A helical minibinder against an archaeal OB domain

The binder covers a surface built mostly from the strands and loops of an OB domain-containing protein from Archaea. Aromatic side chains lie across this face, with arginines and a few acidic residues among and around them. The binder is a helical protein of 86 residues.

The target sequence is: MKAKDLRAESKVDSIELTVTSKGEVREFSSRSGAVGKVCDCKVKDADGDELQVTLWNEEIERVQANDRIRISNGWVREWRGNLQVSAGRYGRLEVLK

The starting binder is: DSDFYFLRYLLREEPGEEAGEFEDELRELLERFPDSRRVRRLLREAGDEAERILEEAEDDRRERRRRVRRMFRRRRREIRRIMREQ

Predicted structure:
Amino acid sequence: MKAKDLRAESKVDSIELTVTSKGEVREFSSRSGAVGKVCDCKVKDADGDELQVTLWNEEIERVQANDRIRISNGWVREWRGNLQVSAGRYGRLEVLK
Amino acid sequence: DSDFYFLRYLLREEPGEEAGEFEDELRELLERFPDSRRVRRLLREAGDEAERILEEAEDDRRERRRRVRRMFRRRRREIRRIMREQ
């Protein structure tokens, strides 16, 4: 799939993207003691269309700028006109060689 | 804000437009009232409630979705009330 095929509030079976930059890493915690990290990244597809990818927890350290990644069973959200894709609870993020 | 990012994490794959609308309204609330004790309480309570729903309905996707949507409607009413009163 390509970025132009994505629709807000829908599932993504598989999309391949190139990371152009990583945003600021933010930490969060709950009162129950759960802790985590989040990072919003800029990415582009093979056609050069830009979007954002949200990385959670260990995904952040696995992904570097200029990596190619594949998100499978991901989720698409829209914020202020920009699409954001993440692997979500049941999806997968892979770093490609 | 830690509570906001935790809530994003818990709801990161919640389907439907309501999840996106809820997140948008929360971002607006935080931008407008960044130091409000009432806003911080709302975020904390929503995160606790979402966490509880996901744990209690772990194996029942339909029940989880129903409870999360009910939470969205309740919390969005609270957001609107805060917007009016502050």
């Amino acid at each position: 799939m390509k970025a132009k095929d994505l629709r807000a509030e829908s599932k993504v079976d598989s999309i391949e993207l190139t990371v152009t930059s990583k945003g600021e890493v933010r930490e969060f915690s709950s009162r129950s003691g759960a802790v985590g990290k989040v990072c919003d990244c800029k990415v582009k597809d093979a056609d050069g269309d830009e979007l954002q990818v949200t990385l959670w927890n260990e995904e952040i350290e696995r992904v570097q700028a200029n990596d190619r990644i594949r998100i499978s069973n991901g989720w698409v959200r829209e914020w202020r006109g920009n699409l954001q894709v993440s692997a979500g609870r049941y999806g997968r993020l892979e770093v490609l060689k | 804000d830690s509570d906001f990012y935790f809530l994003r994490y818990l709801l990161r794959e919640e389907p439907g437009e309501e999840a996106g609308e809820f997140e948008d309204e929360l971002r607006e609330l935080l931008e407008r009232f960044p130091d409000s004790r009432r806003v911080r309480r709302l975020l904390r309570e929503a995160g606790d409630e979402a966490e509880r729903i996901l744990e209690e309905a772990e194996d029942d996707r339909r029940e989880r979705r129903r409870r999360v949507r009910r939470m969205f409607r309740r919390r969005r009413r609270e957001i609107r009330r805060i917007m009016r009163e502050q």

At the start, the binder's first helix lies across target F28 and W56 and ends beside the target loop bearing R89 and Y90. Its second helix meets target R77, W79 and R80, its third reaches target R31 and S32, and its fourth touches target Y90. All structures and outcomes here are computed, and none has been measured in a laboratory. Each candidate is made by editing the incumbent, the best binder so far, and is judged against it.

The first candidate carries E13Q. Binder E13, at the end of the first helix, rests against target R89 and Y90 and hydrogen-bonds to their backbone. Predicted binding is much weaker, and the edit is dropped. The model cannot place this binder with confidence, so there are no new contacts to read. Because glutamine has nearly the shape of glutamate, the loss suggests that negative charge matters beside this arginine-bearing loop.

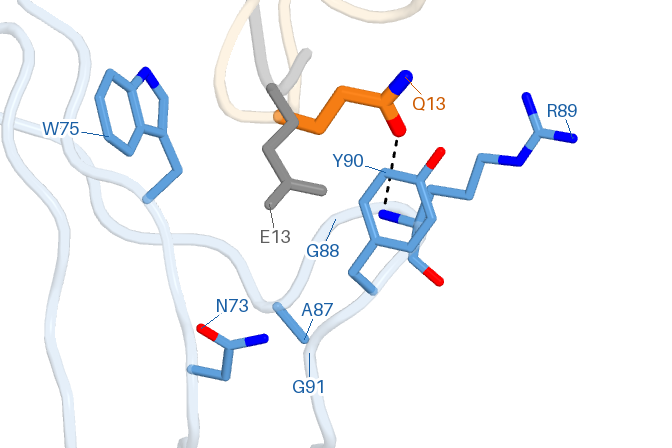
Binder edit E13Q is shown with the old side chain in gray, the new one in orange, and target residues including W75, R89 and Y90 in blue. Here and below, any dashes link polar atoms that lie close in one sampled model; the description keeps to bonds found in a majority of the models.

E13D/R27H shortens the same glutamate and also replaces binder R27, which lies against target W79 from the second helix. The calculation rates the pair about level with the incumbent, which stays. Binder D13 forms a salt bridge with target R89, bonds to its backbone, and touches target W75 and G88, while binder H27 meets target W79 and R80. The two edits could mask each other, but the result fits a position 13 where charge counts for more than length.

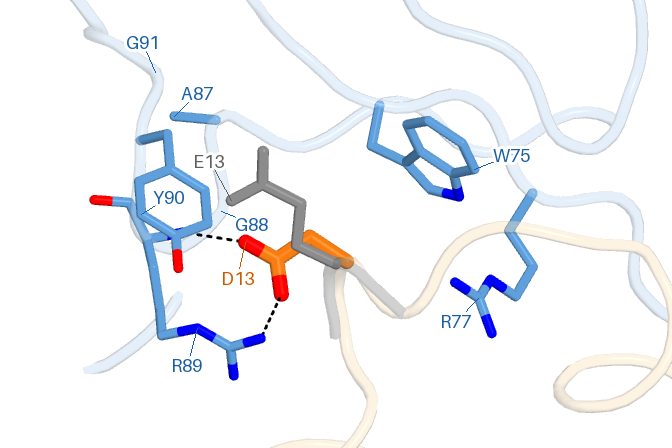
Binder edit E13D appears among target residues including W75, G88, R89 and Y90.

R52E reverses a charge on the third helix, where binder R52 has no lasting contact with the target. The edit is favored by the calculation, and this candidate becomes the incumbent. Binder E52 also stays clear of the target, though binder R61 now settles against target Y90. A less positive binder may suit an arginine-rich surface, or the helices may shift a little, but no direct contact explains the gain.

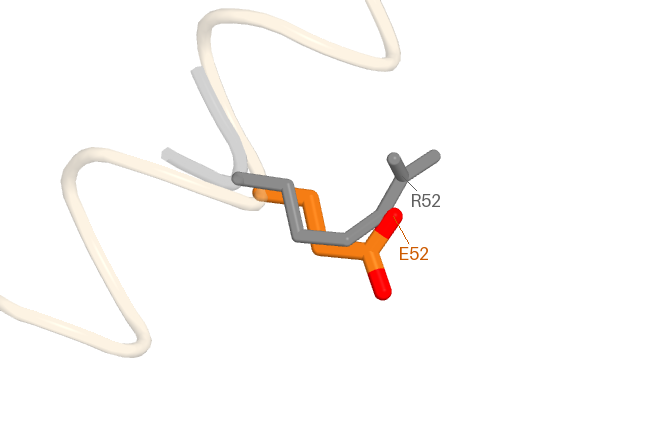
Binder edit R52E is shown with no target residue near enough to draw.

Y5D replaces a first-helix tyrosine that lies against target R26, F28 and V38. Predicted binding is about the same, and the edit is not adopted. Binder D5 still touches target F28 and V38 and adds a salt bridge with target R26. Meanwhile, binder R8 comes close to the like charge of that arginine, and binder R12 loses touch with target G88. The new ion pair may roughly repay the loss of the ring.

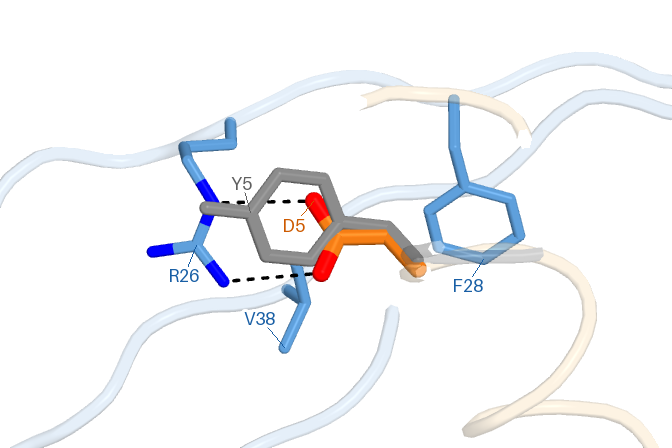
Binder edit Y5D is seen beside target R26, F28 and V38.

E17R reverses the charge of a glutamate at the start of the second helix, where it touches target E9. By the model, this candidate is far less likely to bind, and it is set aside. No reliable arrangement of the complex emerges. Simple charge pairing would favor an arginine beside target E9, so the known contact does not account for the result.

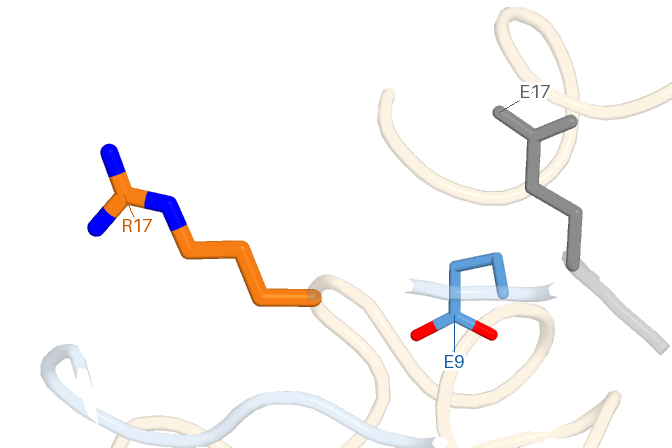
Binder edit E17R is shown near target E9, with the variant laid onto the earlier design's pose.

E17L/G20E changes that same neighbor of target E9 along with binder G20, whose backbone hydrogen-bonds to target R77. The pair is disfavored by the calculation, and neither edit is kept. Binder L17 still touches target E9, while binder E20 presses against target E9 and R77, and the backbone bond is gone. Putting an acid beside another acid, where there was no side chain before, is a plausible cost, although the leucine may contribute.

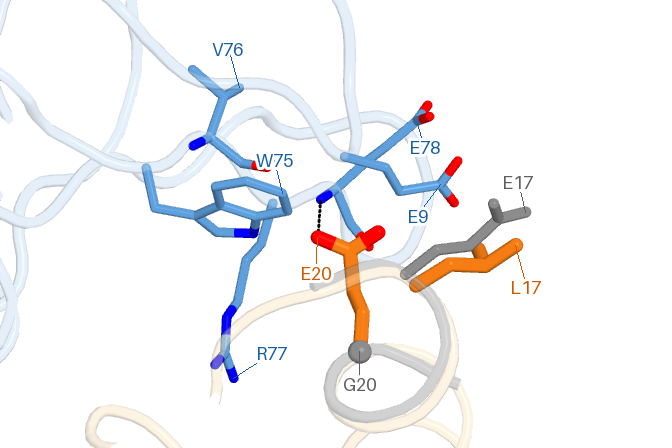
Binder edits E17L/G20E appear with target residues including E9, W75 and R77.

P15Y alters the loop between the first two helices, where the proline rests on target W75 and Y90. Predicted binding hardly changes, so the incumbent stands. The tyrosine finds no steady partner, but binder E14 now lies against target W75. The loop seems able to make up for the proline's contacts with a neighboring residue.

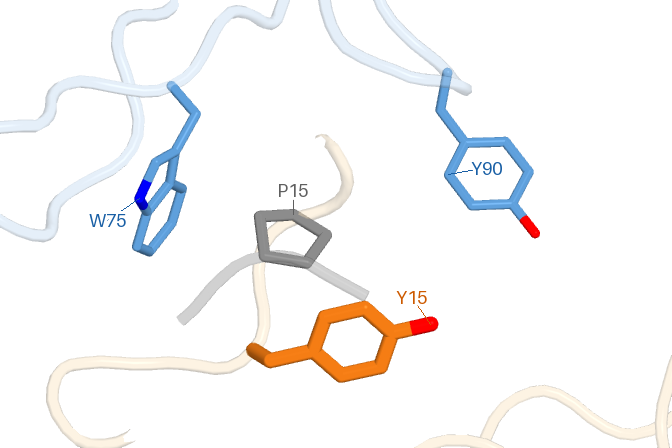
Binder edit P15Y is shown beside target W75 and Y90.

R61F replaces a fourth-helix arginine that both hydrogen-bonds to target Y90 and lies against it. Predicted binding is weaker, and the arginine is retained. Binder F61 makes no lasting contact with the target, and binder R12 slips away from target G88. Two aromatic rings can pack well together, but reaching this tyrosine probably calls for the length, flexibility and polar tip of arginine.

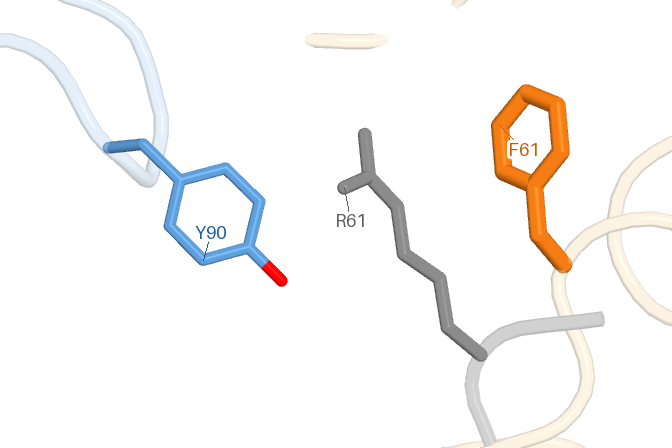
Binder edit R61F is drawn with target Y90.

R8T/Y9I changes the middle of the first helix. Binder R8 forms a salt bridge with target D40, hydrogen-bonds to target T54 and leans on target W56, while binder Y9 touches target F28 and W56. The calculation strongly disfavors this candidate, and it is discarded. The model no longer settles on a trustworthy placement. These shorter, beta-branched residues probably cannot reach the same partners, and they may also suit the helix less well. Their separate effects are unknown.

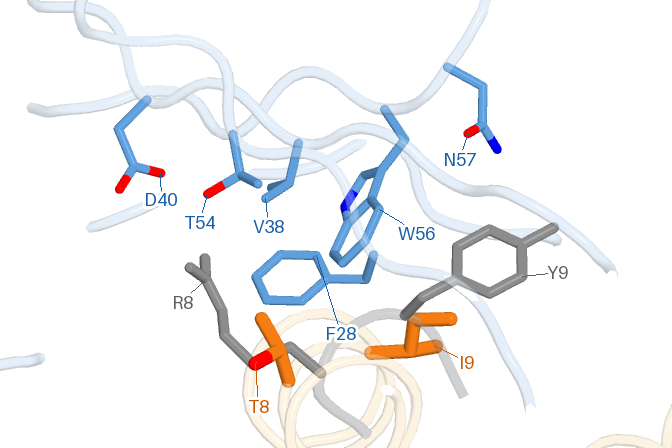
Binder edits R8T/Y9I appear among target residues including F28, D40, T54 and W56.

Y5D/G16T again replaces the tyrosine lying against target R26, F28 and V38, now together with a loop glycine that only grazes target E9 and W75. Predicted binding is much stronger, and both edits pass into the new incumbent. Binder D5 makes the same contacts as before, including the salt bridge with target R26, and binder T16 still only brushes the target. Nearby, binder R12 gains a backbone-to-backbone hydrogen bond with target R89, and binder E14 bonds to target Y90. Since Y5D alone makes little difference to the same incumbent, the gain appears to need G16T, either by itself or with the aspartate. Threonine may restrict the flexible loop to a shape that fits the target.

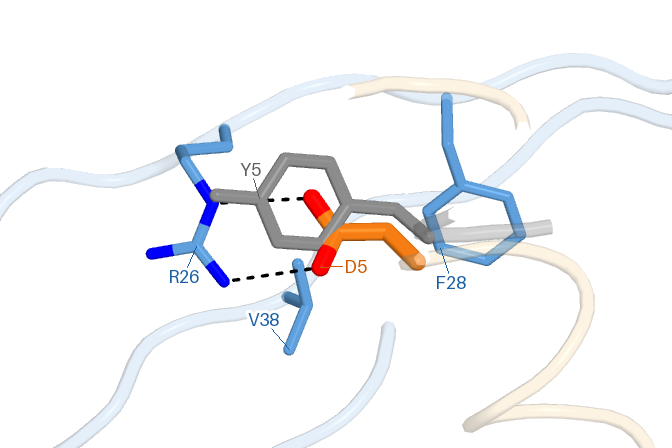
Binder edit Y5D, from the pair Y5D/G16T, is shown with target R26, F28 and V38.

S2H/Y9W enlarges two residues of the first helix. Binder S2 touches target F28 and hydrogen-bonds to the backbone of target S29, and binder Y9 sits against target F28 and W56. By the model, the candidate is less likely to bind, so the incumbent remains. Binder W9 keeps the same partners, while binder H2 keeps the aromatic contact but loses the hydrogen bond. Binder F6 and D48 gain contacts with target S29 and R31, respectively, and binder P15 leaves target Y90. The lost bond or a shift caused by the added bulk could be responsible.

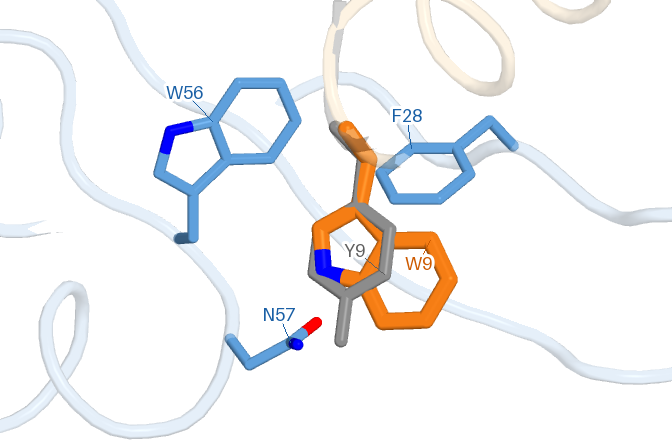
Binder edit Y9W is seen beside target F28, W56 and N57.

D24N removes a charge from the second helix. Binder D24 forms a salt bridge with target R77 and touches target W79, but it also lies near the like charge of target E9. The calculation favors the edit, and it joins the incumbent. Binder N24 hydrogen-bonds to target R77 and to the backbone of target E78, and it stays against target W79. An amide can donate as well as accept hydrogen bonds, and that ability, with relief from repulsion, probably outweighs the lost salt bridge.

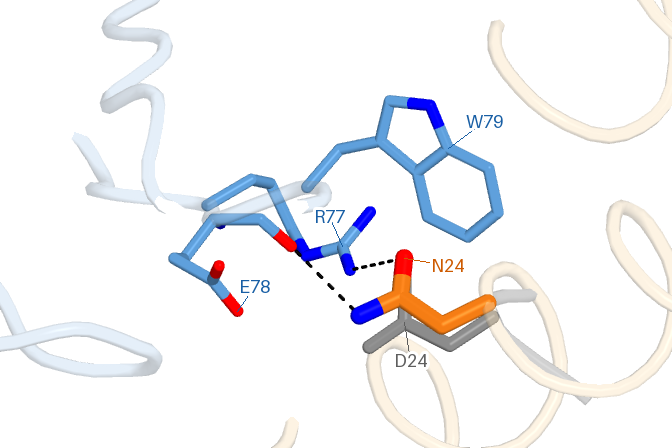
Binder edit D24N is shown with target R77, E78 and W79.

R12F/E14L puts hydrophobic residues where the first helix runs into the loop. Binder R12 lies against target W56 and G88 and bonds to the backbone of target G88 and R89, while binder E14 hydrogen-bonds to target Y90. Predicted binding weakens, and the pair is dropped. Binder F12 touches target W56, W75, R77 and S86, and binder L14 only skims target R77. The bonds from these positions to the target loop vanish, and binder R61 no longer rests on target Y90. Target R77 gains a bond to the backbone of binder L11 but loses those to binder G20 and N24. The new packing seems a poor exchange for this polar network, though neither edit can be blamed alone.

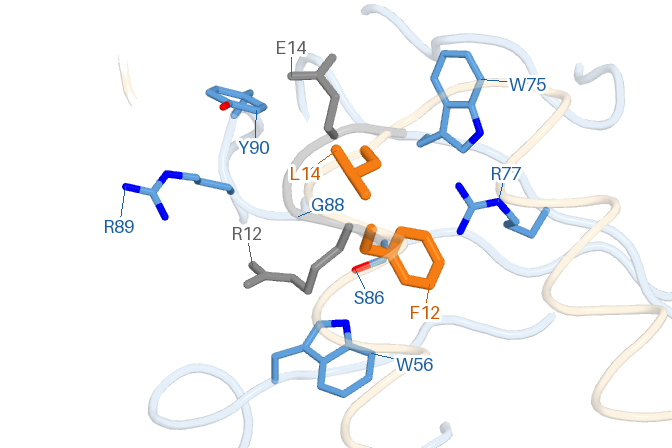
Binder edits R12F/E14L appear among target residues including W56, W75, R77 and Y90.

E17R is now made on the current incumbent, in which binder E17 still touches target E9. This time the calculation finds little difference, and the glutamate stays. Binder R17 simply keeps the contact with target E9. The edits adopted since the earlier attempt, Y5D/G16T/D24N, may steady the interface enough to tolerate it. The effect of an edit can thus depend on the rest of the sequence.

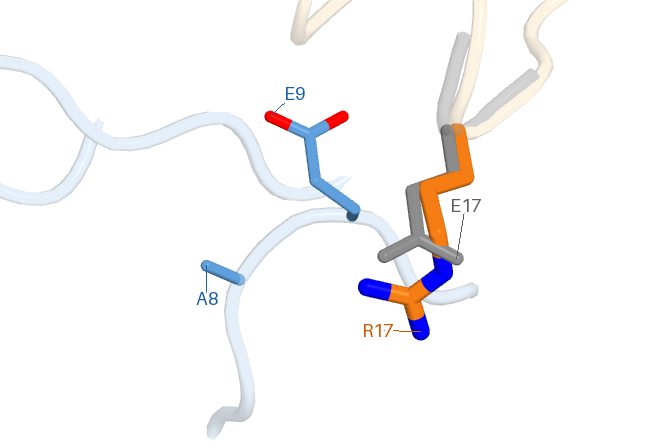
Binder edit E17R is drawn beside target A8 and E9.

R38E reverses the charge of a third-helix arginine that has no steady partner on the target. The candidate is about as likely to bind, by the model, and is not carried forward. Binder E38 makes no lasting contact either. Set beside R52E, this suggests that making the binder more negative is not enough by itself, and that the position matters.

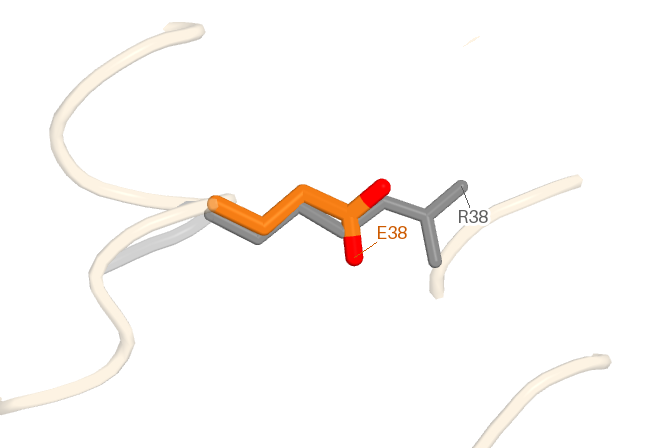
Binder edit R38E is shown with no target residue within drawing distance.

R64Q replaces a fourth-helix arginine that hydrogen-bonds to target Y90 while sitting near the like charge of target R89. The edit is disfavored by the calculation and left out. Binder Q64 has no steady contact with the target. Hydrogen bonds from binder R12, E14 and G20 to target G88, Y90 and R77, respectively, also disappear, although the backbone of binder L11 gains one to target R77. The arginine's reach to the tyrosine apparently helps seat the binder and is worth more than any repulsion it brings.

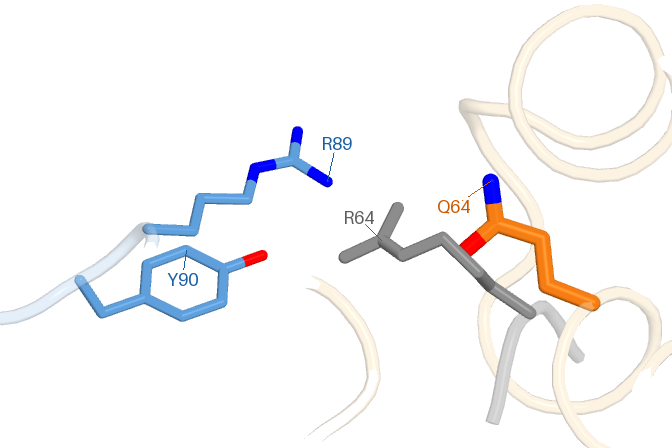
Binder edit R64Q is seen with target R89 and Y90.

S2T adds a methyl group to the serine that touches target F28 and bonds to the backbone of target S29. Predicted binding is essentially unchanged, and the serine is kept. Binder T2 preserves both interactions, which suggests that either small hydroxyl side chain can serve here.

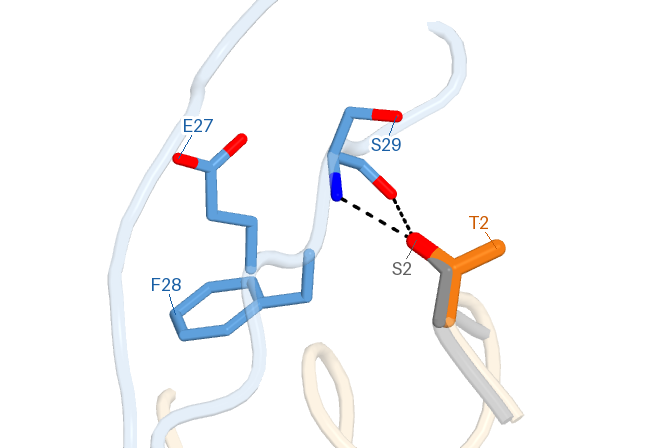
Binder edit S2T is shown beside target E27, F28 and S29.

The best design overall carries Y5D/G16T/D24N/R52E. Its predicted binding is much stronger than that of the starting binder, and the model is confident of its interface.

Its sequence is: DSDFDFLRYLLREEPTEEAGEFENELRELLERFPDSRRVRRLLREAGDEAEEILEEAEDDRRERRRRVRRMFRRRRREIRRIMREQ

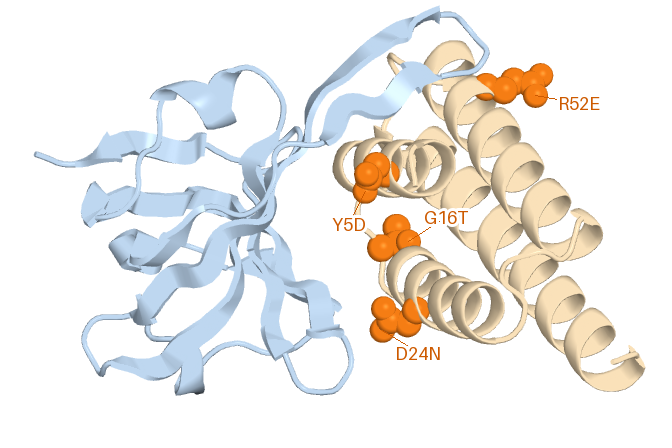
The whole final complex is shown with the target in pale blue, the binder in pale orange, and the side chains that differ from the start as orange spheres.

The predictions favor a binder whose first helix covers target F28 and W56. In the best design, that helix has aromatic residues at positions 6 and 9, an arginine at 8 reaching target D40 and T54, and a small hydroxyl side chain at 2. Position 5 accepts tyrosine or aspartate. The target loop from G88 to Y90 is best served by an acid at binder position 13, the polar pair of binder R12 and E14, and long arginines at binder positions 61 and 64. The calculation also favors threonine at binder position 16 alongside aspartate at 5, a neutral amide at 24 facing target R77 to W79, and glutamate at 52, for reasons the contacts leave unclear.

The predictions argue against neutralizing binder position 13 or giving up either arginine that reaches target Y90. From paired edits, they also disfavor short branched residues at binder positions 8 and 9, added bulk at 2 and 9, hydrophobic residues at 12 and 14, and leucine at 17 with an acid at 20. Arginine at binder position 17 brings no predicted gain and, depending on the surrounding sequence, can cost a great deal.